Designing a minibinder for PolC-type DNA polymerase III

A leucine on a surface loop marks this site on the target, PolC-type DNA polymerase III from Bacillota. The starting design, a helical minibinder of 85 residues, gathers several side chains around it. Every structure here, and every rise, fall or lack of change in binding, is estimated by computation rather than measured.

Target sequence: MKKQLQTSRRQYKGESIIDFPNTYVVVDIETNGLSADSCEIIEIAAIRYTDGIKVDSFSTLIKPSRKIDFFITNLTGTTDSMVADAPQIEDAIWAFYSYAGSDILVGYNVNFDVNFLYDNLMGCYGIPLTNSFVDVLRIARRVLRHLPNHKQTTVASHYGISIAGAHRAEADCEICNACYRYLQEDICRSGSSLAAFKQKMK

Starting binder: MTKEQELAELAHELAKEAKRQAREYIKKLGKELSFYERELVYMFFYVEILKELFEEGKLTVEEAEEVADEIFSPPVEDALAEALK

Predicted starting complex, target first:
């Protein structure tokens, strides 16, 4: 007999979709390590856009349970002194949840971010993060097939987007939004409809 | 269950095994490692498991990328690309 039905790890997680909504929230997190199951969020940024225009934003540092490794400080620019008076994860994740509302989330490899945000909201409040999300990395991999890789910095360079401030969460949101907009333009310019593009992503 | 959910479940099952192998390796080293160094060992074993599944024809490159993305932040991308050459 086949294995028994099991509840998925994130039972109520929203759907990853291939779309270009006009109103959306670009999200980015920074963490104090490499793996989702061992590290903590130390920064959240989110920027709401309508028709490509920034409407408002949300940003917070988060006090982690352990000191920030020197390598992480070099990568992110985030130091122990910067987070010393930052809110705890409980307050930060609630503020993010309140900010995001039900809007579609957008991000670069955003499944990673959504998993962290889902797990922390569930762990702190027992509330599932159910927002659907658009992963710019998935779109970039299909649209820009001949690039040597699809790191955000590589895609940004392809479109001539400045990467000043990369690895800080808010700057990464702005870079991601610029990539999202250029990718949408490339799909339109190729003569494909969005519907045809969605079919090819299948 | 969607393909995406199947890959996410696989990712977490492989994470358990990679952690087990990493702990055994670190124990045999007999040296203290920093948190970041332990994360690197963990990532190494995870990538090696994915490489083996790829070589056995059980995962495509794209599936291995998705499985790795479930557990590790984007810097893992370089390690995976090298492993799958």
């Amino acid at each position: 007999m086949k294995k028994q039905l099991q509840t998925s790890r994130r039972q109520y997680k929203g759907e990853s979709i291939i779309d270009f909504p006009n109103t959306y929230v670009v999200v980015d997190i920074e963490t104090n390590g490499l793996s989702a199951d061992s590290c903590e969020i130390i920064e959240i940024a989110a920027i709401r856009y309508t028709d490509g225009i920034k409407v408002d934003s949300f940003s917070t540092l988060i006090k982690p349970s352990r000191k920030i490794d020197f390598f992480i400080t070099n990568l992110t620019g985030t130091t122990d002194s910067m987070v010393a008076d930052a809110p705890q994860i409980e307050d930060a994740i609630w503020a993010f949840y309140s900010y995001a509302g039900s809007d579609i989330l957008v991000g670069y490899n955003v499944n990673f971010d959504v998993n962290f945000l889902y797990d922390n909201l569930m762990g702190c409040y027992g509330i599932p993060l159910t927002n659907s999300f658009v992963d710019v990395l998935r779109i970039a991999r299909r649209v820009l097939r001949h690039l040597p890789n699809h790191k955000q910095t590589t895609v940004a360079s392809h479109y001539g987007i400045s990467i000043a401030g990369a690895h800080r969460a808010e700057a990464d949101c702005e870079i991601c939004n610029a990539c999202y907009r250029y990718l949408q333009e490339d799909i339109c310019r190729s003569g494909s409809s969005l519907a045809a593009f969605k079919q090819k992503m299948k | 269950m969607t393909k995406e959910q199947e890959l996410a479940e696989l990712a977490h099952e492989l994470a358990k095994e990679a952690k087990r192998q990493a702990r055994e390796y670190i124990k045999k080293l007999g040296k203290e490692l920093s948190f970041y160094e332990r994360e690197l060992v963990y990532m190494f074993f995870y990538v090696e498991i994915l490489k083996e599944l790829f070589e056995e024809g059980k995962l495509t490159v794209e599936e291995a990328e998705e499985v790795a993305d479930e557990i590790f932040s984007p810097p893992v991308e370089d390690a995976l690309a090298e492993a799958l050459k």

The binder's second helix and the end of its third meet the target loop from Leu34 to Ser38. Each candidate makes replacements in the parent, the best design so far. Residues belong to the binder unless identified as the target's.

Q: What happens with p.Gln5Phe and p.Tyr36Glu?

A: Computed binding goes down, and the parent stays. Gln5 in helix 1 only grazes target Ser8, while Tyr36 in helix 2 rests against target Leu34 and Phe71. The candidate cannot be placed reliably, but a charged glutamate probably suits that greasy patch poorly.

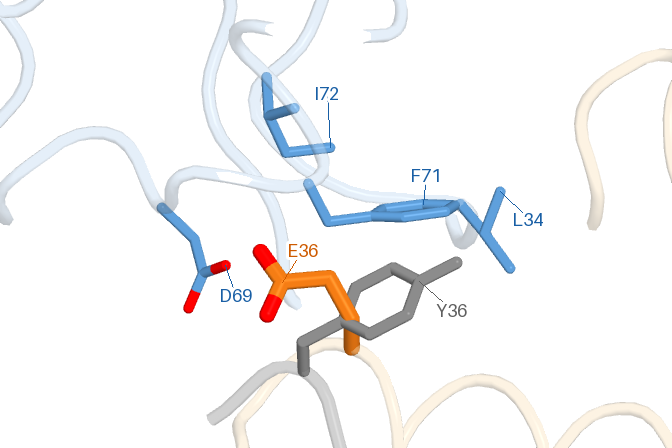
Close-up of p.Tyr36Glu by target Leu34 and Phe71, with the old side chain gray, the new one orange and target residues blue. The close-ups each come from a single predicted structure, whose polar contacts are dashed; the description keeps to bonds found in a majority of the models.

Q: How does p.Tyr36Arg fare alongside p.Glu65Lys?

A: Predicted binding is much weaker, so neither is kept. Glu65 in helix 3 normally forms a salt bridge with target Arg141, which lysine could repel, and position 36 again trades a ring for a charge. With no dependable complex, either remains a suspect.

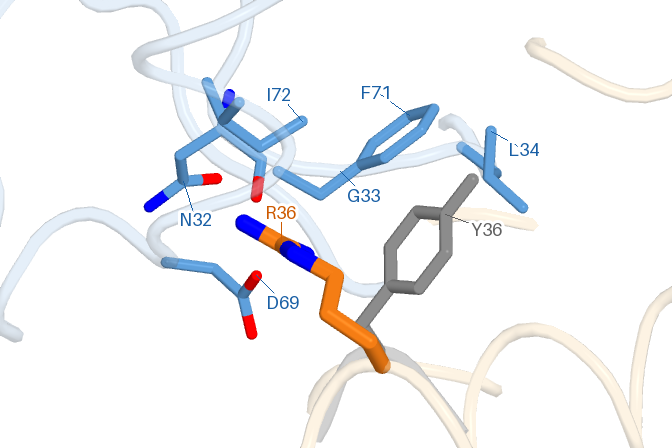
The p.Tyr36Arg replacement, overlaid on the parent complex near target Leu34 and Phe71.

Q: What do p.Tyr36Phe and p.Glu39Ser do together?

A: Computed binding drops sharply, and the parent stands. Its Glu39, in helix 2, hydrogen bonds to the backbone of target Leu34 and Ser35, and also to the target's Ser35 and Ser38 side chains. The new arrangement is uncertain. Serine may be too short for that network, though the lost tyrosine hydroxyl could also matter.

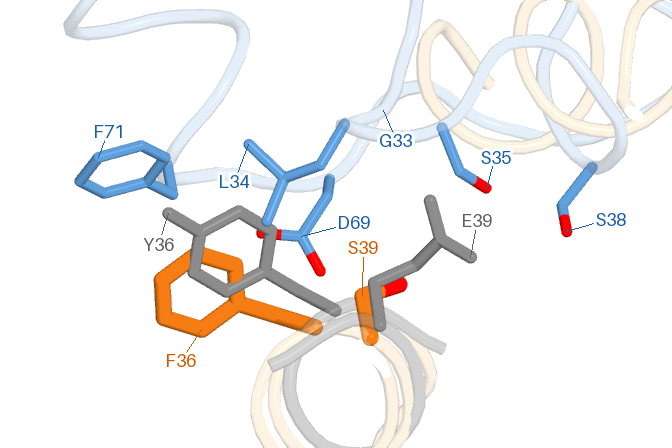
An overlay of p.Glu39Ser and p.Tyr36Phe on the parent complex, with target Leu34, Ser35, Ser38 and Phe71.

Q: What follows from p.Leu40Gly with p.Phe72Leu?

A: Predicted binding is weaker, and both are dropped. Leu40 in helix 2 and Phe72 in the loop after helix 3 both cover target Leu34. No clear binding position emerges; smaller residues may leave that leucine exposed, and glycine may loosen the helix.

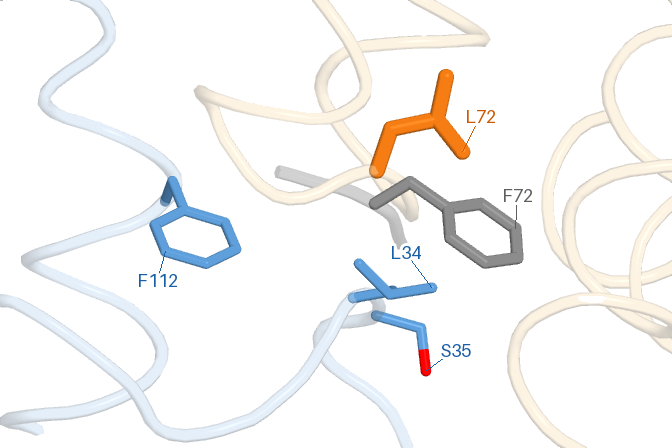
The p.Phe72Leu replacement beside target Leu34, Ser35 and Phe112.

Q: How do p.Glu39Asp and p.Tyr42Phe affect the design?

A: Computed binding is about unchanged, and the parent stays. Asp39 preserves the hydrogen bonds to the target loop. Phe42 in helix 2 still touches target Ser35 but loses tyrosine's packing and hydrogen bond with target Asp37. Elsewhere, Ser34 gains a hydrogen bond to target Asp69, while the binder's own Asp69 nears the like-charged target Asp135, so gains and losses may cancel.

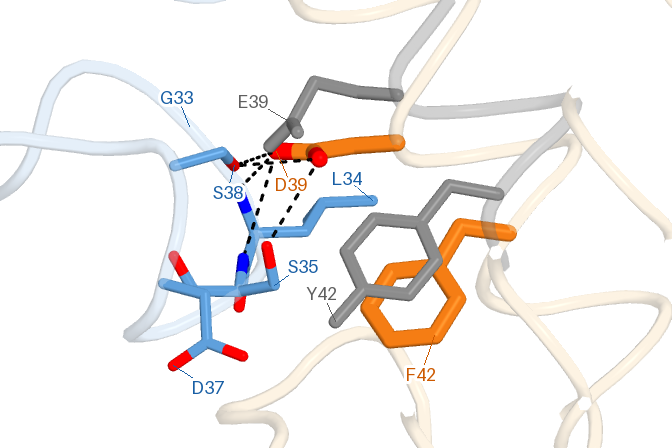
Target Leu34, Ser35, Asp37 and Ser38 around p.Glu39Asp and p.Tyr42Phe.

Q: What about p.Glu39Arg with p.Phe72Val?

A: Predicted binding is far weaker, and the candidate is set aside. It has no convincing fit. Arginine cannot accept the hydrogen bonds that glutamate does, and valine likely covers less of target Leu34 and Ser35 than the ring it replaces.

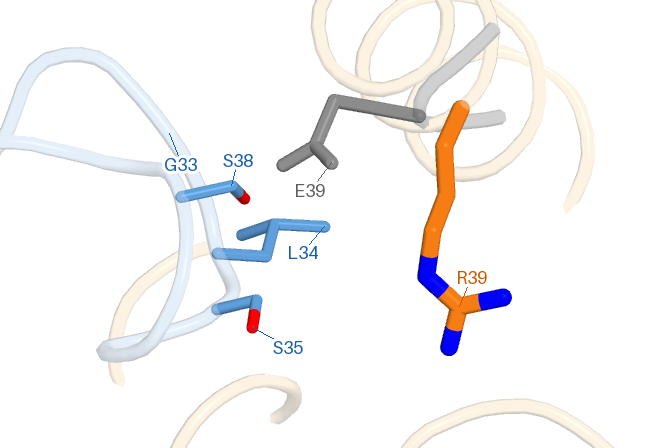
The p.Glu39Arg replacement facing target Leu34, Ser35 and Ser38.

Q: What comes of p.Phe35Tyr and p.Glu39Asp?

A: Computed binding holds roughly level, leaving the parent in place. Tyr35 in helix 2 keeps the ring's contact with target Arg66 but not with target Ser38. Asp39 loses the bond to target Ser35's backbone yet retains the rest, suggesting that a shorter acid can serve here.

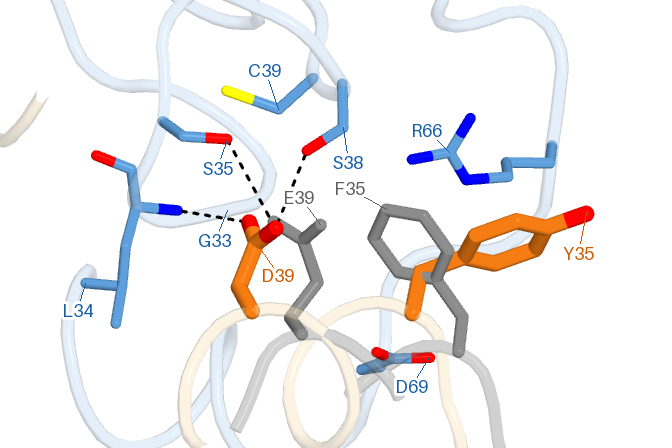
A view of p.Glu39Asp and p.Phe35Tyr with target Leu34, Ser35, Ser38 and Arg66.

Q: How does a candidate with p.Gln5Ser and p.Tyr42Ala compare?

A: Its predicted binding is much weaker, and it is discarded. Its position on the target is unresolved. Since Gln5 hardly reaches target Ser8, the likelier cause is removing the Tyr42 ring from target Ser35 and Asp37; the earlier phenylalanine kept a ring there.

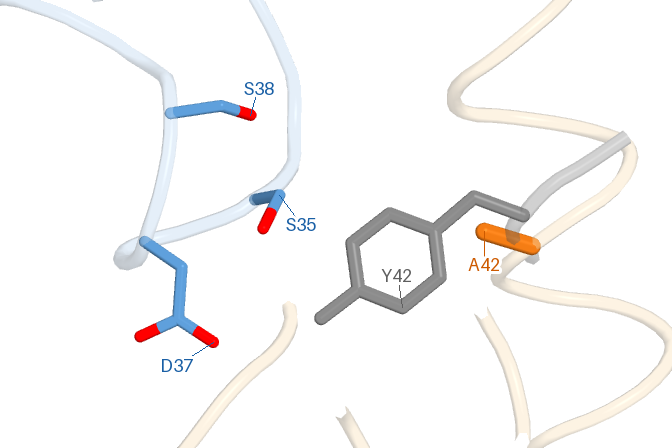
The p.Tyr42Ala replacement next to target Ser35, Asp37 and Ser38.

Q: What is the effect of p.Glu9Lys with p.Phe35Ser?

A: Computed binding falls steeply, so the parent remains. Glu9 in helix 1 lies near target Arg9, where lysine may be repelled, and serine lacks the ring that Phe35 lays against target Ser38 and Arg66. No trustworthy complex is available to check either idea.

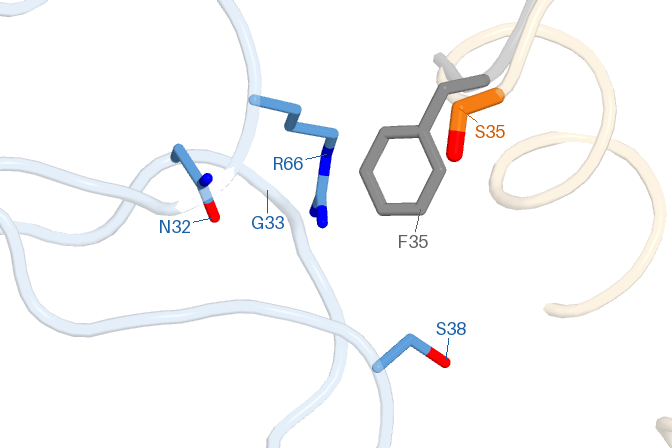
The p.Phe35Ser replacement, superimposed on the parent complex by target Ser38 and Arg66.

Q: What happens with p.Phe54Arg and p.Pro75Glu?

A: Computed binding goes up, and this candidate becomes the parent. Position 54 in helix 2 has no lasting target contact before or after. In helix 4, Glu75 reaches target Leu75, whereas proline had no regular partner. Nearby, Glu77 gains a salt bridge to target Arg141 and contact with target Lys151, and Asp78 hydrogen bonds to target Asn149. Helix 4 may settle closer, though neither replacement is tested alone.

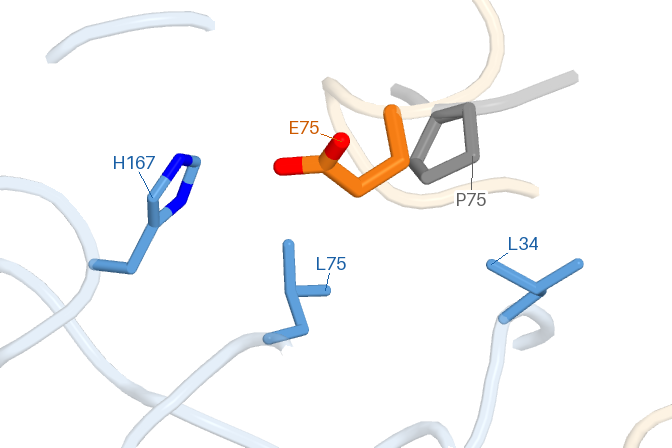
The p.Pro75Glu replacement with target Leu34, Leu75 and His167.

Q: How do p.Glu66Phe and p.Val67Ser fare?

A: Predicted binding is stronger, and both carry forward. Neither helix 3 position consistently touches the target, before or after. Ser73 gains packing against target Leu34 and Tyr36 loses it against target Asp69, but these shifts do not clearly explain the gain.

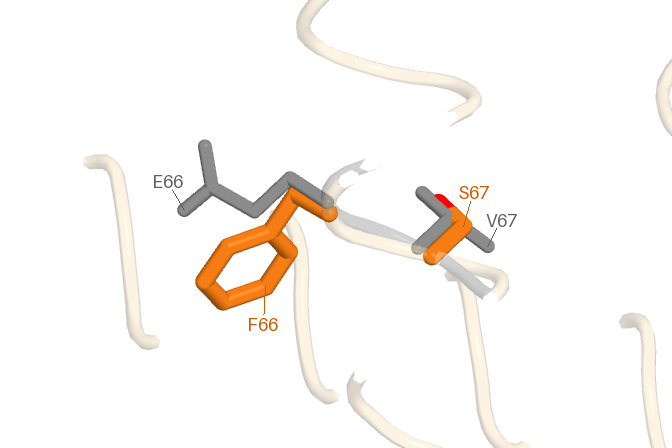
The p.Glu66Phe and p.Val67Ser replacements, with no target residue near enough to draw.

Q: What do p.Tyr36His and p.Glu77Lys bring?

A: Computed binding goes far down, and neither is adopted. In the parent, Tyr36 covers target Leu34, Phe71 and Ile72, while Glu77 engages target Arg141, His150 and Lys151. The candidate finds no reliable placement. Histidine may be too small and polar for the first patch, and lysine is probably repelled by the second.

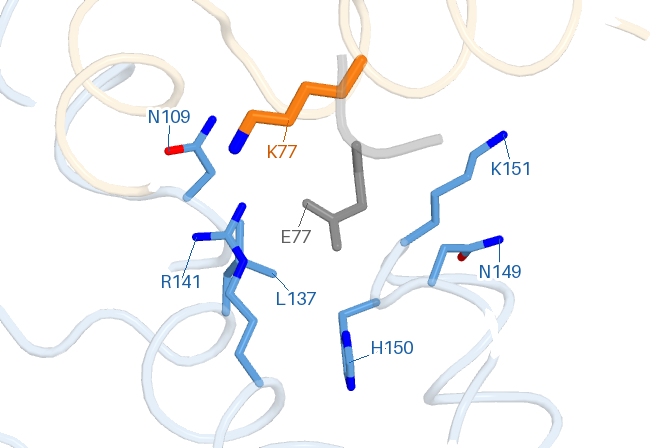
An overlay of p.Glu77Lys on the parent complex, among target Arg141, His150 and Lys151.

Q: What results from pairing p.Glu39Asp with p.Glu70Trp?

A: Predicted binding is much weaker, so the parent stands. Glu70 in helix 3 forms a salt bridge with target Arg10 and hydrogen bonds with target Asn111 and Asn115. The new contacts are uncertain, but Asp39 was tolerated earlier, making the bulky, uncharged tryptophan the likelier cause.

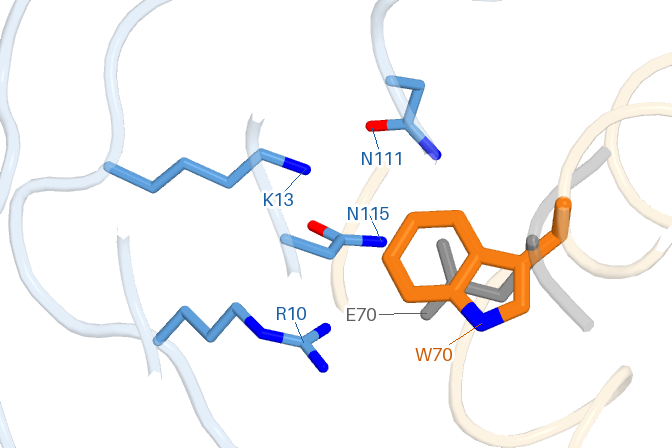
The p.Glu70Trp replacement, laid over the parent complex near target Arg10, Asn111 and Asn115.

Q: What about p.Phe44Tyr with p.Pro74Gly?

A: Computed binding goes up, making this the parent. Neither ring at position 44 in helix 2 holds a target contact. Pro74, at the start of helix 4, leans on target Asn109, which glycine only brushes. The contacts do not account for the improvement.

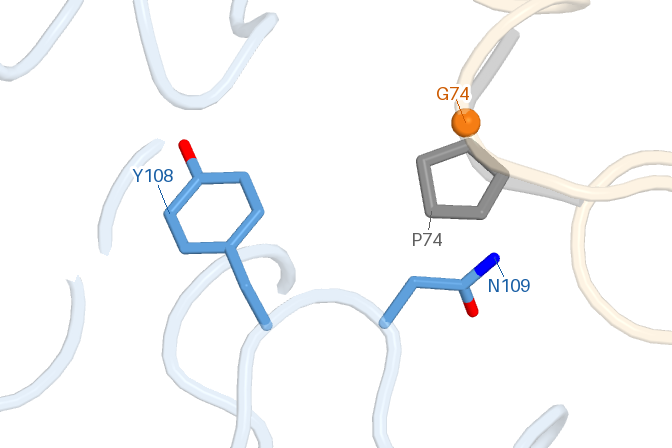
The p.Pro74Gly replacement beside target Tyr108 and Asn109.

Q: How does the design respond to p.Gln5Asn and p.Glu70Asn?

A: Predicted binding weakens greatly, and both are dropped. Position 5 stays at the fringe, near target Ser8. Asn70 makes a backbone hydrogen bond to target Asn115 but loses glutamate's links to target Arg10 and Asn111. That loss probably outweighs gains elsewhere, such as a hydrogen bond from His12 to target Arg9.

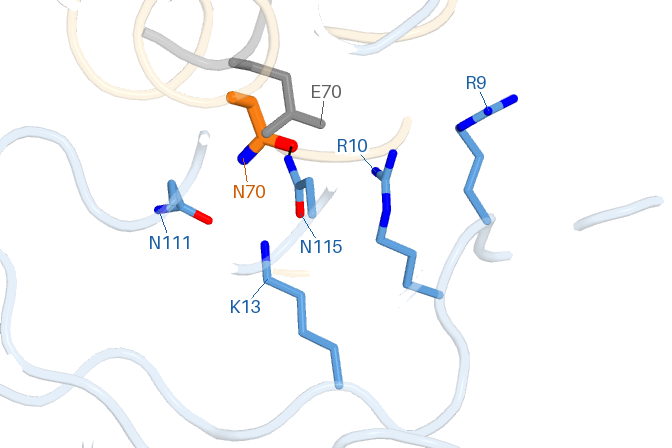
Target Arg10, Asn111 and Asn115 around p.Glu70Asn.

Q: What follows from p.Glu9Ile and p.Lys19Glu?

A: Computed binding drops a long way, and the parent is retained. Its helix 1 has salt bridges from Glu9 to target Arg9 and from Lys19 to target Asp37. Although the candidate's fit is unclear, isoleucine cannot make the former, and glutamate would likely turn the latter into repulsion.

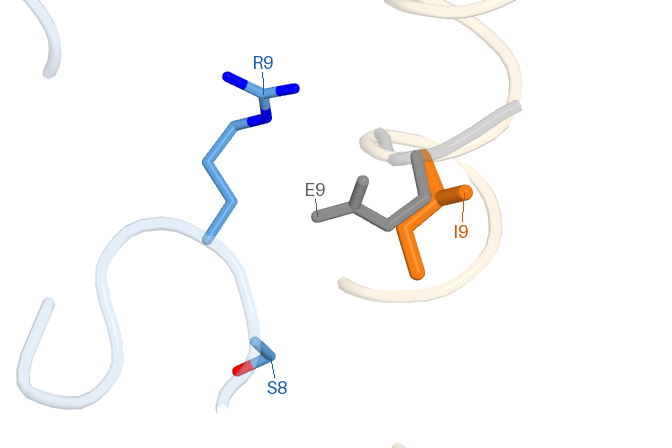
The p.Glu9Ile replacement, overlaid on the parent complex by target Ser8 and Arg9.

Q: What do p.Glu4Tyr and p.Glu70Leu do?

A: Predicted binding is far weaker, so neither carries forward. Glu4 in helix 1 merely skims target Ser16 and Arg138. No dependable complex emerges, but leucine's inability to form Glu70's polar bonds fits the results with tryptophan and asparagine, which also remove the charge.

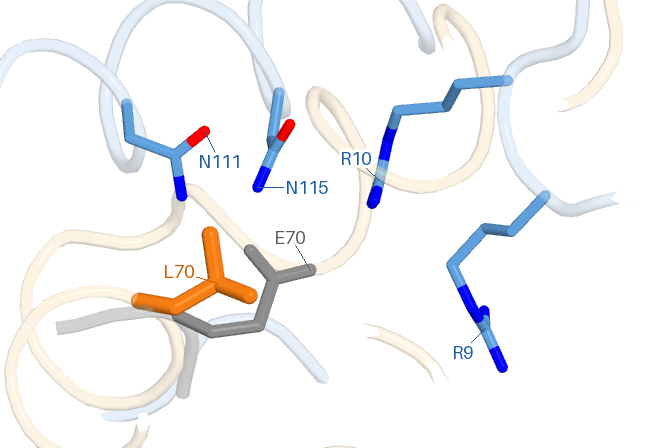
The p.Glu70Leu replacement, superimposed on the parent complex with target Arg10, Asn111 and Asn115.

Q: How does p.Glu39Val fare with p.Ala81Gly?

A: Computed binding goes down sharply, and the parent stays. Valine's side chain cannot hydrogen bond to the target loop as Glu39 does. Glycine removes the methyl group resting on target Asn149 and may weaken helix 4. Both are plausible causes, as the candidate's placement is unsettled.

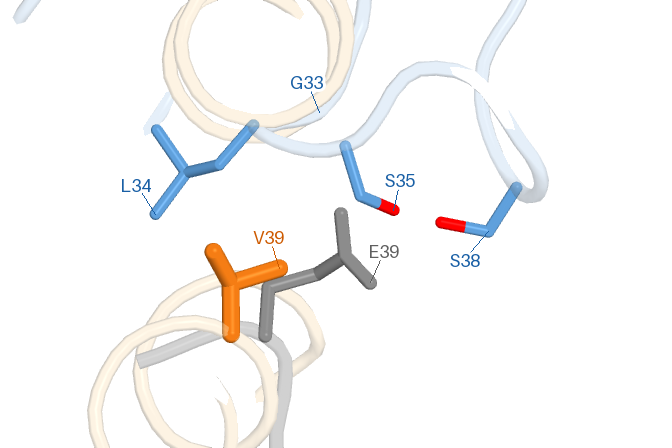
An overlay of p.Glu39Val on the parent complex, facing target Leu34, Ser35 and Ser38.

The best design carries p.Phe44Tyr, p.Phe54Arg, p.Glu66Phe, p.Val67Ser, p.Pro74Gly and p.Pro75Glu. Its predicted binding is much stronger than the starting design's, and its interface is modelled with confidence.

Final binder: MTKEQELAELAHELAKEAKRQAREYIKKLGKELSFYERELVYMYFYVEILKELREEGKLTVEEAEFSADEIFSGEVEDALAEALK

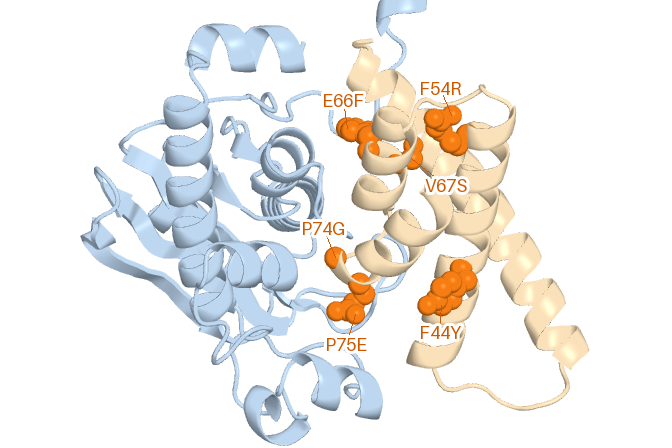
The whole final complex, with the target pale blue, the binder pale orange and side chains that differ from the start as orange spheres.

The predictions favor a binder that surrounds target Leu34 with large hydrophobic side chains, here Tyr36, Leu40 and Phe72, while the backbones of Ile71 and Ser73 hydrogen bond to the same target loop. They favor an acid at position 39, either glutamate or aspartate, and aromatic rings at 35 and 42, where phenylalanine and tyrosine both appear acceptable.

Around that center, they favor complementary charges: Glu70 for target Arg10, Glu9 for target Arg9, Lys19 for target Asp37, Asp78 for target Lys151, and Glu65, Asp69 and Glu77 for target Arg141. The predicted gains come from positions with little or no initial contact, including the prolines that begin helix 4. Because replacements come in pairs, each position's role remains an inference. On this evidence, avoid reversing interface charges, removing the acids at 39 and 70, putting a charge at 36, or trimming the hydrophobic side chains around the target loop.